Substitutions in a minibinder against a putative Corynebacterium 4-phosphopantetheinyl transferase

The binder covers a mixed surface on this putative 4-phosphopantetheinyl transferase from Corynebacterium, where helices and loops present aromatic and aliphatic patches alongside charged side chains. All structures and binding outcomes described here come from computation, not from experiment.

Target sequence: MFFPNGCAWSELRVPEPTQPSRNAQWPSVSRRNWDALHPQERAYVSDAVPLRRAQFADARACAINALSDLTGYGHADTVIGKGERGMPLFPHDIVGSLTHTTGFRAAVVARTDTLKSVGVDAEVAKPLPDGVSDAVLTPRDLQHIAAVQQHGQQDVQHHVGDLQLSSAEKILGTVVFSAKEALYKSWFPLARVFLDFAQADIELHHDGTLTAFVHHDVACGAVPRTIPGRWMVSSGYVVTSTWITPIA

Starting binder sequence: MDDGFWDDDVERYAEFYLRYLKKKKKEDDDDDEDGYKRKLAKLRKLIEEMKKGIRTFLDAFEELLKD

Here is the predicted structure of the unmutated complex.
């Protein structure tokens, strides 16, 4: 549904405060995830504040669970490495993406025969801060948001879950922002260059699909300029995905 | 050391913020060079906080826009 057939997904909802604290106690699930995290992976975030370490461990636990579902084997000893710009390094012939926000973590994995790359992003379902919209949304993004708002409340309602339609309209900017984050995660492992928010625009569709258009002069045919994905708003979160299929 | 994470790519966000501030300076009067320098100093602090996980991209951008 949210990903092509052959993907494995794992998510975790975590009761945590909205403000970081030096003395914040870990949720019990995050403490267990940290204790189970491979020592090499703990080292990646040993200098981070407790909240960041908890979120990191939770997202990596989601990835390990998704790997086990994908392969049918246990992955408790599997290390998900850290590459260029912090890119997660999955086992051979596997691609994936991690995300976390306040109260929510998730991971998706797939075999390279299924997907060449995949990205996922989660955000709290609230409007972008003032001024941020101007910096990250293009004129085409705004036209696409207006088009989705114009075309019927019932179609949009099916993809925003339990939110009222007027509340969903206020967060469509956040949906586009999240889609650009997911886009970058699927695009960067192939392109290996910077992608500005202005170098992409997102077309949202009423059926919960999206199309990302990339306007970047990457000098190879390995990275398409049109990338499919999905979007949803559910239970107070925006979740978006993008993927790049292999050439058959 | 690159401390960027896929859920928080700090180097990507730092480059975005620098591009944004340069664009705003060109739109503003050149006489506000001191304001631009204050924003750059603030940005360096916000980048450090993001590296440690104290702030997210959106929180840091919102803070950068204050003042």
């Amino acid at each position: 549904m949210f990903f092509p057939n052959g993907c494995a997904w794992s998510e975790l909802r975590v009761p945590e405060p909205t403000q970081p604290s030096r003395n914040a106690q870990w949720p019990s699930v995050s403490r267990r995830n940290w204790d189970a995290l491979h020592p090499q992976e703990r080292a990646y975030v040993s200098d981070a504040v407790p909240l960041r370490r908890a979120q990191f461990a939770d997202a990596r636990a989601c990835a390990i669970n998704a790997l086990s579902d994908l392969t049918g084997y246990g992955h408790a000893d599997t290390v998900i490495g850290k590459g260029e710009r912090g890119m997660p390094l999955f086992p051979h012939d596997i691609v994936g993406s991690l995300t976390h926000t306040t109260g929510f973590r998730a991971a998706v994995v797939a075999r390279t025969d299924t997907l060449k790359s995949v990205g996922v992003d989660a955000e709290v379902a609230k409007p972008l801060p003032d001024g941020v919209s101007d910096a990250v949304l293009t004129p085409r993004d705004l036209q696409h948001i207006a088009a989705v708002q114009q075309h019927g409340q019932q179609d949009v309602q099916h993809h925003v879950g339990d939110l009222q339609l007027s509340s969903a309209e206020k967060i469509l900017g956040t949906v586009v922002f999240s889609a650009k984050e997911a886009l970058y995660k699927s695009w960067f492992p192939l392109a290996r260059v910077f992608l500005d928010f202005a170098q992409a625009d997102i077309e949202l569709h009423h059926d919960g699909t999206l199309t990302a258009f990339v306007h970047h002069d990457v000098a190879c045919g390995a990275v398409p300029r049109t990338i499919p994905g999905r979007w949803m708003v559910s239970s107070g979160y925006v979740v978006t995905s993008t993927w790049i299929t292999p050439i058959a | 050391m690159d401390d960027g994470f896929w859920d928080d790519d700090v180097e990507r966000y730092a480059e975005f913020y620098l591009r944004y501030l340069k664009k705003k300076k060109k739109e503003d009067d050149d006489d506000d060079e001191d304001g631009y320098k204050r924003k750059l100093a603030k940005l360096r602090k916000l980048i450090e906080e993001m590296k440690k996980g104290i702030r997210t991209f959106l929180d840091a951008f919102e803070e950068l826009l204050k003042d």

The 67-residue binder initially rests Trp6, in its opening loop, against target residues including Met87, Tyr184 and Phe188. From helix 1, Arg12 and Tyr13 engage target Glu181, while helix 3 covers a hydrophobic patch around target Val132 and Phe177. Each step alters the incumbent, the best design so far. Substitutions come in pairs, so explanations that single one out are inferences.

1. With L58Y and L65A, the design scores below the start. Binder Leu58 lies against target Leu128 and Phe177, and Leu65 against target Gly131 and Val132. The variant cannot be placed reliably, so a poorer hydrophobic fit is only a possibility. The start remains the incumbent.

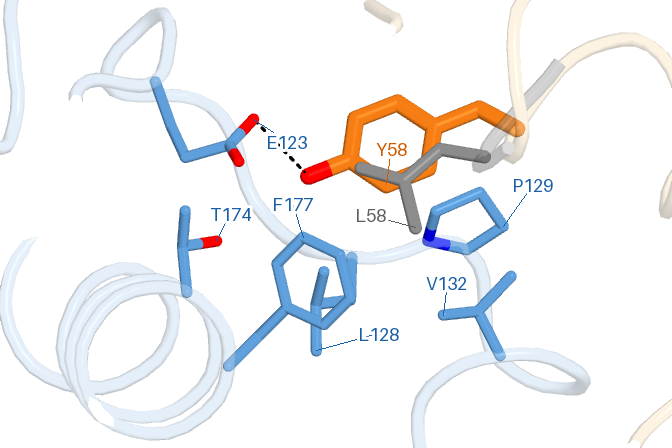
L58Y near target Leu128, Val132 and Phe177, with the old side chain gray, the new one orange and target residues blue. Here and below, any dashes link polar atoms that lie close in one sampled model; the description keeps to bonds found in a majority of the models.

2. Y13W with F57Y scores about level with the incumbent and is not kept. Binder position 13 trades its hydrogen bond to target Glu181 for packing against Phe177 and Phe197. Position 57 does roughly the reverse, leaving target Phe197 and bonding to Glu123, so the changes may cancel.

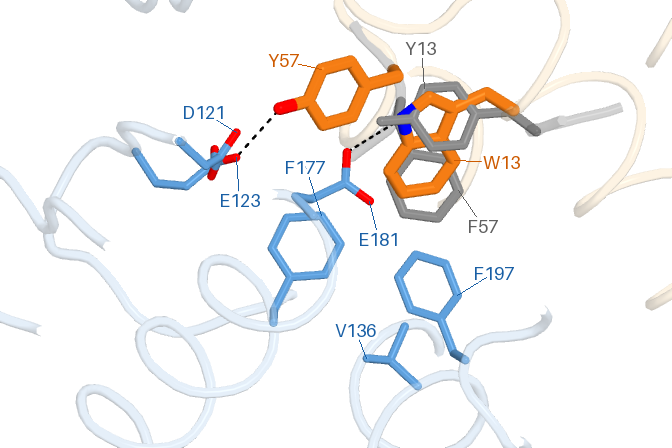
Y13W and F57Y with target Glu123, Phe177, Glu181 and Phe197.

3. The pair W6D and E11R is predicted to bind worse and is dropped. In a shifted pose, binder Asp6 forms a salt bridge with target Arg52, which probably cannot replace the broad nonpolar contact of the indole. Binder Arg11 finds no stable partner.

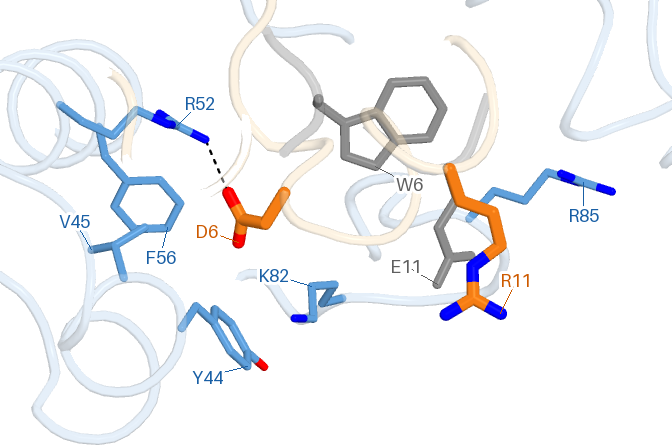
W6D and E11R near target Arg52, Lys82 and Arg85, with the old binder laid onto the new pose.

4. R12E and I54V make binding far less likely, by the model, and are discarded. Binder Arg12 pairs with target Glu181 and rests on Tyr184 and Phe194, whereas binder Ile54 only grazes the surface. No reliable pose emerges, but repulsion between the new glutamate and target Glu181 is a plausible cause.

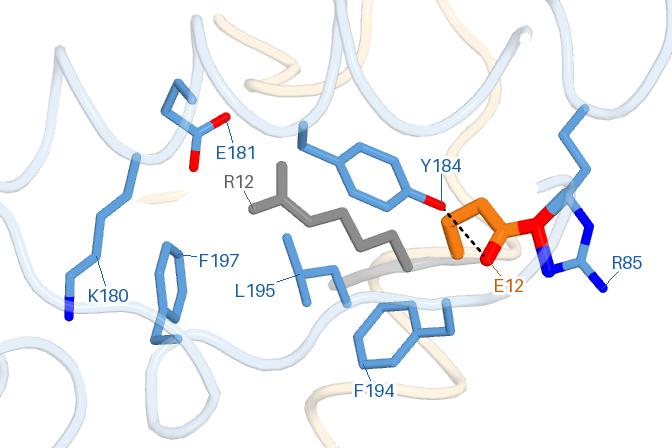
R12E beside target Glu181, Tyr184 and Phe194.

5. With D9Q and I54E, the design scores above the incumbent and replaces it. Binder Glu54 packs against target Val49, which the isoleucine only brushed. Binder Gln9, like the aspartate before it, makes little contact, but removing a negative charge near target Glu181 may help.

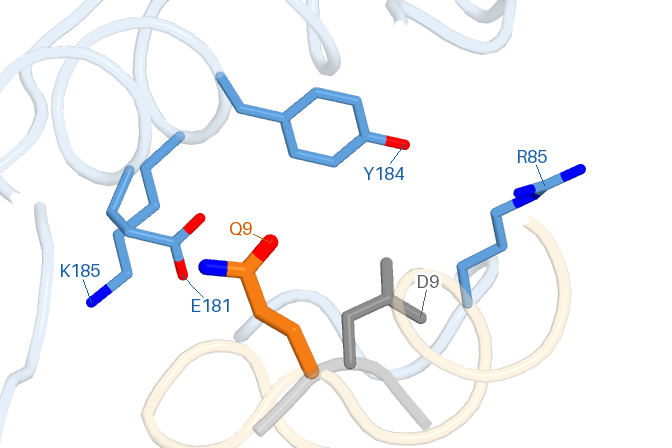
D9Q near target Glu181, Tyr184 and Lys185.

6. The variant carrying D8I and L58F is predicted to bind better, and both substitutions are carried forward. Binder position 8 gives up a salt bridge with target Arg52 to settle against Met87, Tyr184 and Phe188, with a backbone hydrogen bond to Gly86. Binder Phe58 keeps the leucine's partners and also reaches target Pro129 and Val132. The pose shifts, moving binder Trp6 onto target Tyr44 and Val45. Fuller coverage of both hydrophobic patches probably underlies the gain.

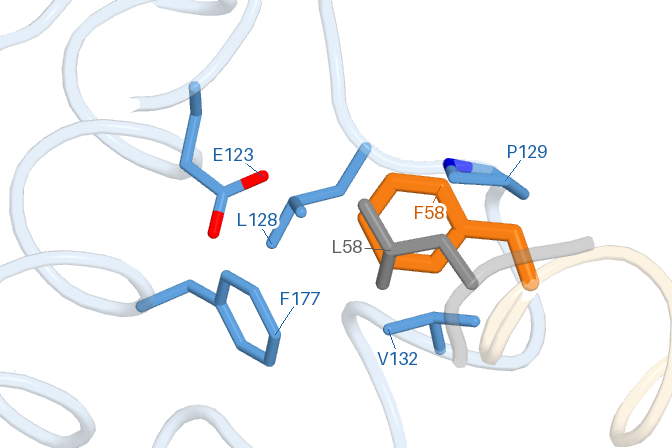
L58F among target Leu128, Pro129, Val132 and Phe177.

7. Q9K with F16I scores far below the new incumbent. There, binder Gln9 now hydrogen-bonds to target Asp121 and Glu181. Lysine forms salt bridges with both but sits close to the like-charged target Lys185, which may offset them. Binder Ile16 lacks the phenylalanine's contact with target Phe194, and Trp6 is displaced.

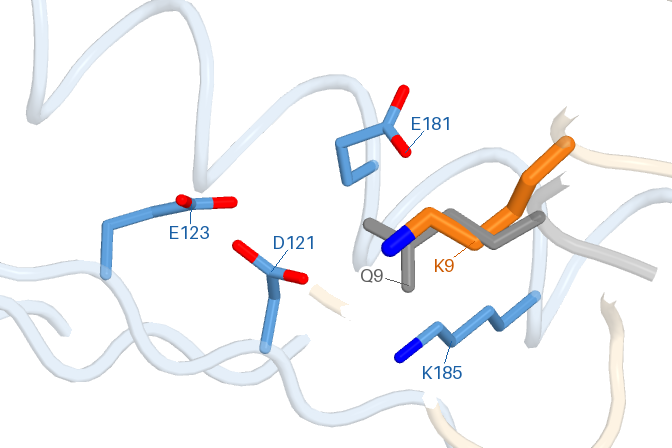
Q9K with target Asp121, Glu181 and Lys185.

8. After D7S and F57I, the design is much less likely to bind, by the model. Binder Ser7 loses the aspartate's salt bridge to target Arg52, and Ile57 fails to hold target Phe177 and Phe197 as the aromatic ring does. The shifted binder thus appears to lose support at two separate sites.

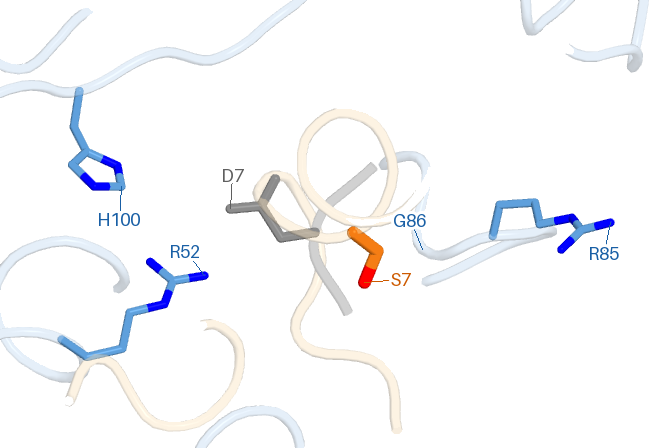
D7S near target Arg52, Arg85 and Gly86.

9. Combining R12K and F57W gives a design predicted to bind worse. Binder Lys12 keeps the salt bridge with target Glu181 but lacks arginine's hydrogen bonds to the backbone of target Lys180 and Leu195, suggesting that charge alone is insufficient. Binder Trp57 adds contact with target Val132, while Asp7 loses its salt bridge.

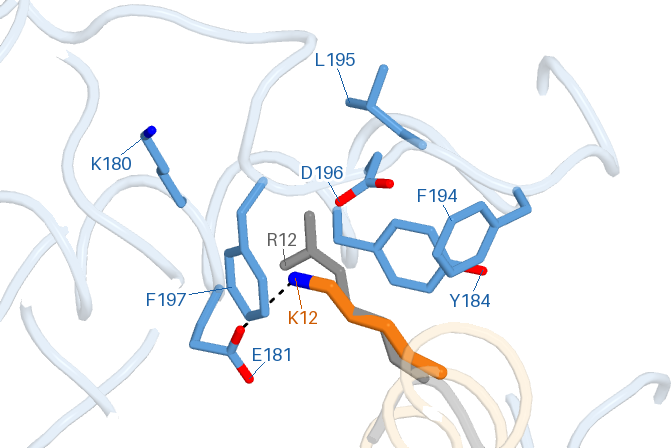
R12K beside target Lys180, Glu181 and Leu195.

10. F5L and F61R together score far below the incumbent. Binder position 5 has little contact before or after. Binder Phe61 covers target Gly131, Val132 and Ala135, whereas arginine reaches only Gly131, bonding to its backbone as the pose shifts. A charged group seems ill suited to this nonpolar stretch of helix.

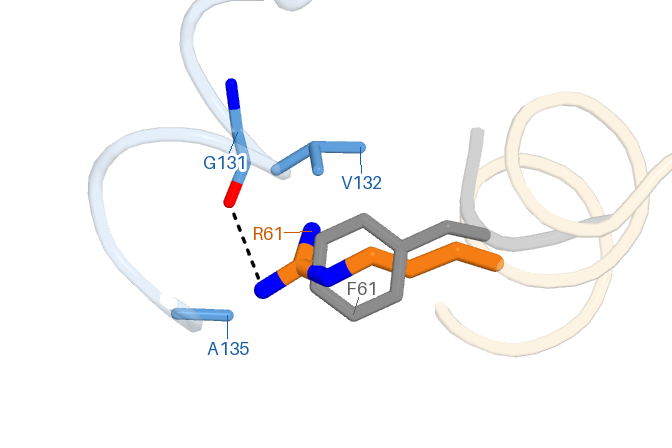
F61R against target Gly131, Val132 and Ala135.

11. With I8D and E54I, two reversions to the starting residues, the design is predicted to bind much worse. Binder Asp8 lies by target Arg85 and Gly86 and no longer covers Met87, Tyr184 and Phe188, while Ile54 only skims target Val49. This fits a preference for a hydrophobic residue at position 8, though either reversion may contribute.

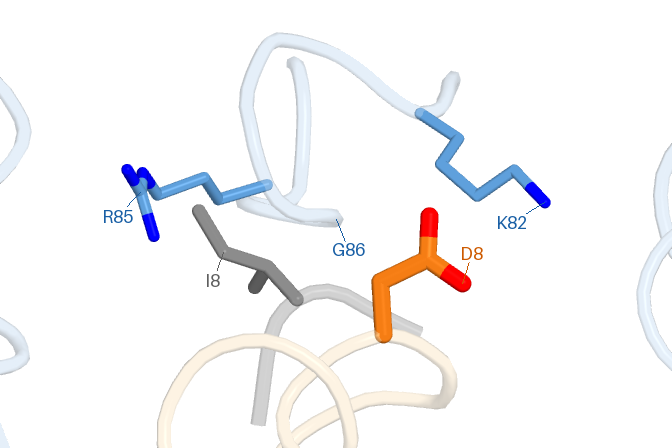
I8D near target Lys82, Arg85 and Gly86, with the old binder superposed on the new pose.

12. By the model, Q9F with K23Q is far less likely to bind. Binder Phe9 touches target Glu181 but cannot donate glutamine's hydrogen bonds, and Gln23 forfeits a salt bridge with target Asp196. The pose changes, and new contacts from the binder's first residues apparently do not compensate.

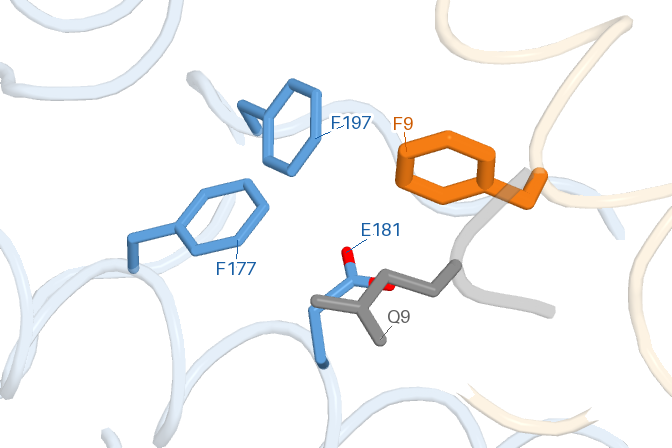
Q9F near target Phe177, Glu181 and Phe197, with the old binder laid onto the new pose.

13. R12N paired with F58Y scores far below the incumbent. The short binder Asn12 still touches target Tyr184 and Phe194 but loses the salt bridge and backbone bonds. Binder Tyr58 retains the ring's packing and adds a hydrogen bond to target Glu123, so the contacts point more toward position 12.

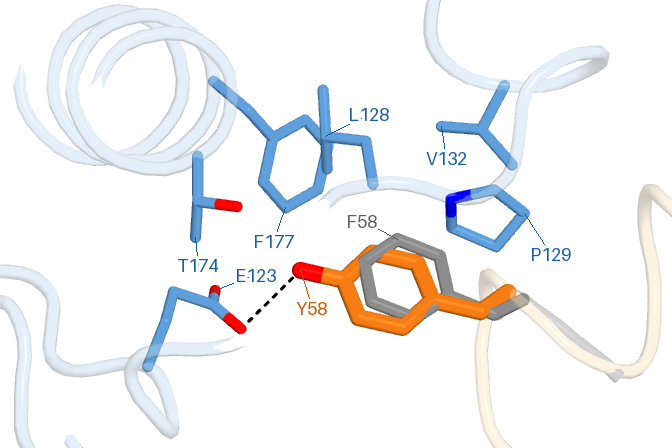
F58Y with target Glu123, Leu128, Val132 and Phe177.

14. I8V and F57G yield a design predicted to bind much worse. Binder Val8 keeps only target Tyr184 of the isoleucine's partners, and Gly57 has no side chain to offer target Phe177 and Phe197. Both hydrophobic patches lose coverage, and glycine may also destabilize helix 3.

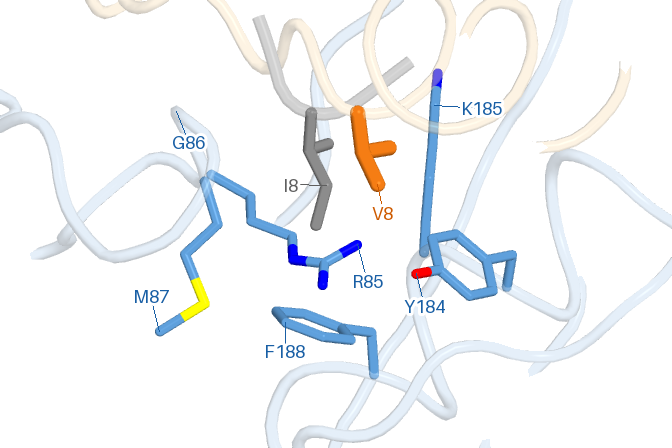
I8V near target Met87, Tyr184 and Phe188.

15. With Q9A and F58Y, binding is again far less likely, by the model. Binder Ala9 makes no lasting contact in place of glutamine's hydrogen bonds. In the shifted pose, binder Tyr58 loses target Val132 and makes no bond to Glu123, so the added hydroxyl may carry a cost of its own.

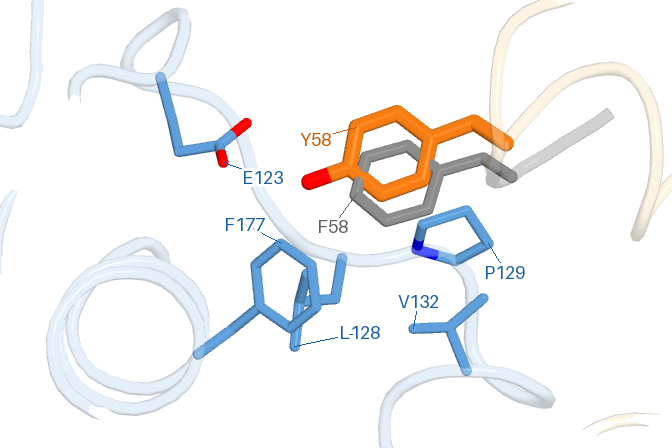
F58Y beside target Leu128, Pro129, Val132 and Phe177.

16. The F5R and R12K variant scores far below the incumbent. Binder Arg5 hardly engages the target, and Lys12 once more keeps the salt bridge without the backbone bonds. The pose moves, breaking the bonds from binder Ile8 to target Gly86 and from Gln9 to target Asp121, which may deepen the loss.

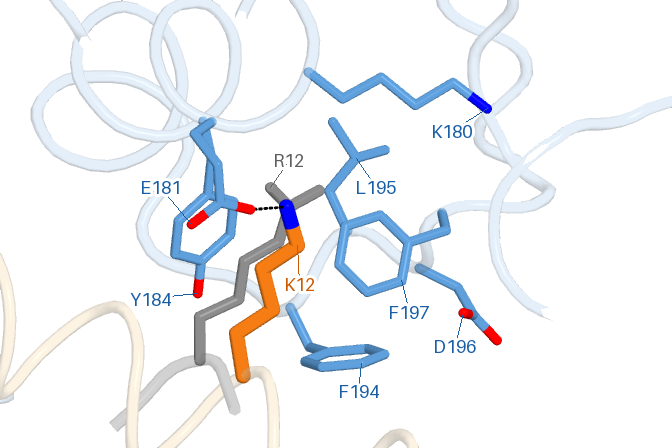
R12K with target Glu181, Tyr184, Phe194 and Leu195.

17. F5Y with F58V is predicted to bind much worse. Binder Tyr5 gains packing on target Tyr44 and Met87, among others, but Trp6 loses that same Tyr44, suggesting that the rings compete. The smaller binder Val58 no longer reaches target Leu128 or Val132. The design from step 6 remains the incumbent.

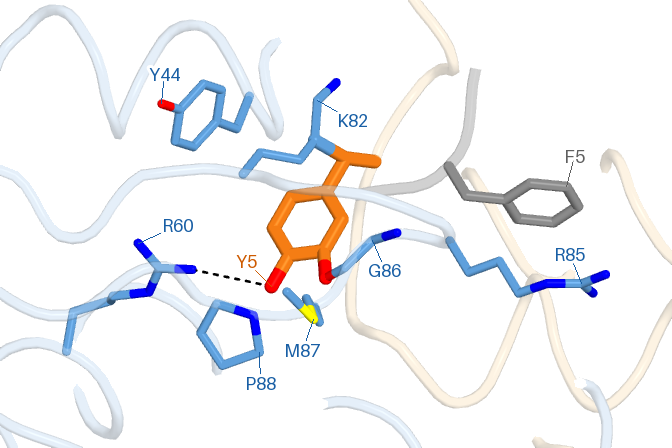
F5Y among target Tyr44, Lys82, Gly86 and Met87.

18. With R12H and Y13Q, the design scores above the incumbent and succeeds it. Binder His12 replaces the salt bridge to target Glu181 with a hydrogen bond, while preserving the packing on Tyr184, Phe194 and Phe197 and the bond to the Leu195 backbone. Lysine and asparagine both lack that backbone bond, so it may matter more than charge. Binder Gln13 maintains the tyrosine's hydrogen bond to target Glu181, although Gln9 loses its own. Binder Glu11 gains a bond to target Tyr184, and Phe16 reaches target Ala135.

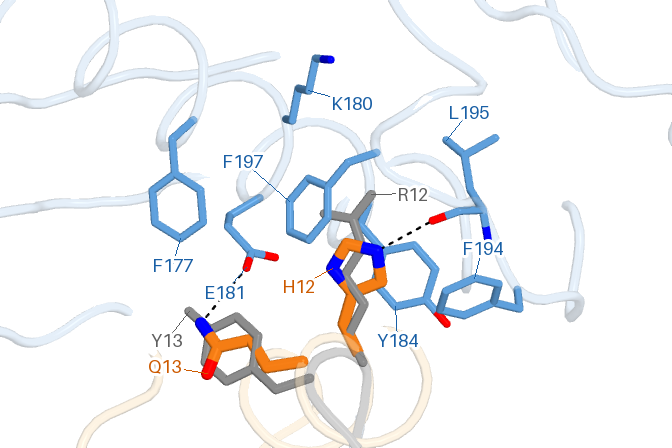
R12H and Y13Q with target Glu181, Tyr184, Phe194, Leu195 and Phe197.

The best design is that of step 18, which carries D8I, D9Q, R12H, Y13Q, I54E and L58F. It is predicted to bind far better than the start, and its interface is modelled with confidence.

Final binder sequence: MDDGFWDIQVEHQAEFYLRYLKKKKKEDDDDDEDGYKRKLAKLRKLIEEMKKGERTFFDAFEELLKD

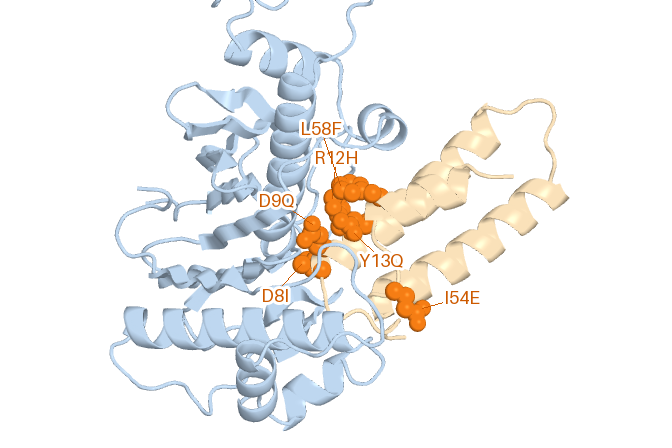
The final complex, with the target pale blue, the binder pale orange and side chains that differ from the start as orange spheres.

The predictions favor a binder that covers two hydrophobic patches and hydrogen-bonds to the charged residues between them. On one side, phenylalanines at binder positions 57, 58 and 61 cover target Leu128, Val132, Ala135, Phe177 and Phe197, supported by binder Phe16. On the other, isoleucine at position 8 meets target Met87, Tyr184 and Phe188, while binder Trp6 rests on target Tyr44, Val45 and Phe56.

In the middle, the favored side chains are polar but need not be charged. Binder Gln9 bonds to target Asp121, Glu123 and Lys185, binder His12 and Gln13 share target Glu181, and His12 also holds the target Leu195 backbone. At the rim, binder Asp2, Asp7 and Glu11 pair with target Lys82, Arg52 and Arg85, respectively.

With the caveat that every substitution is tested alongside another, the predictions argue against small or branched replacements for the rings at 57 and 58, tyrosine at 58, arginine at 61, aspartate at 6 or 8, and valine at 8. They likewise disfavor lysine or nonpolar residues at 9, and acids or residues that miss the target backbone at 12.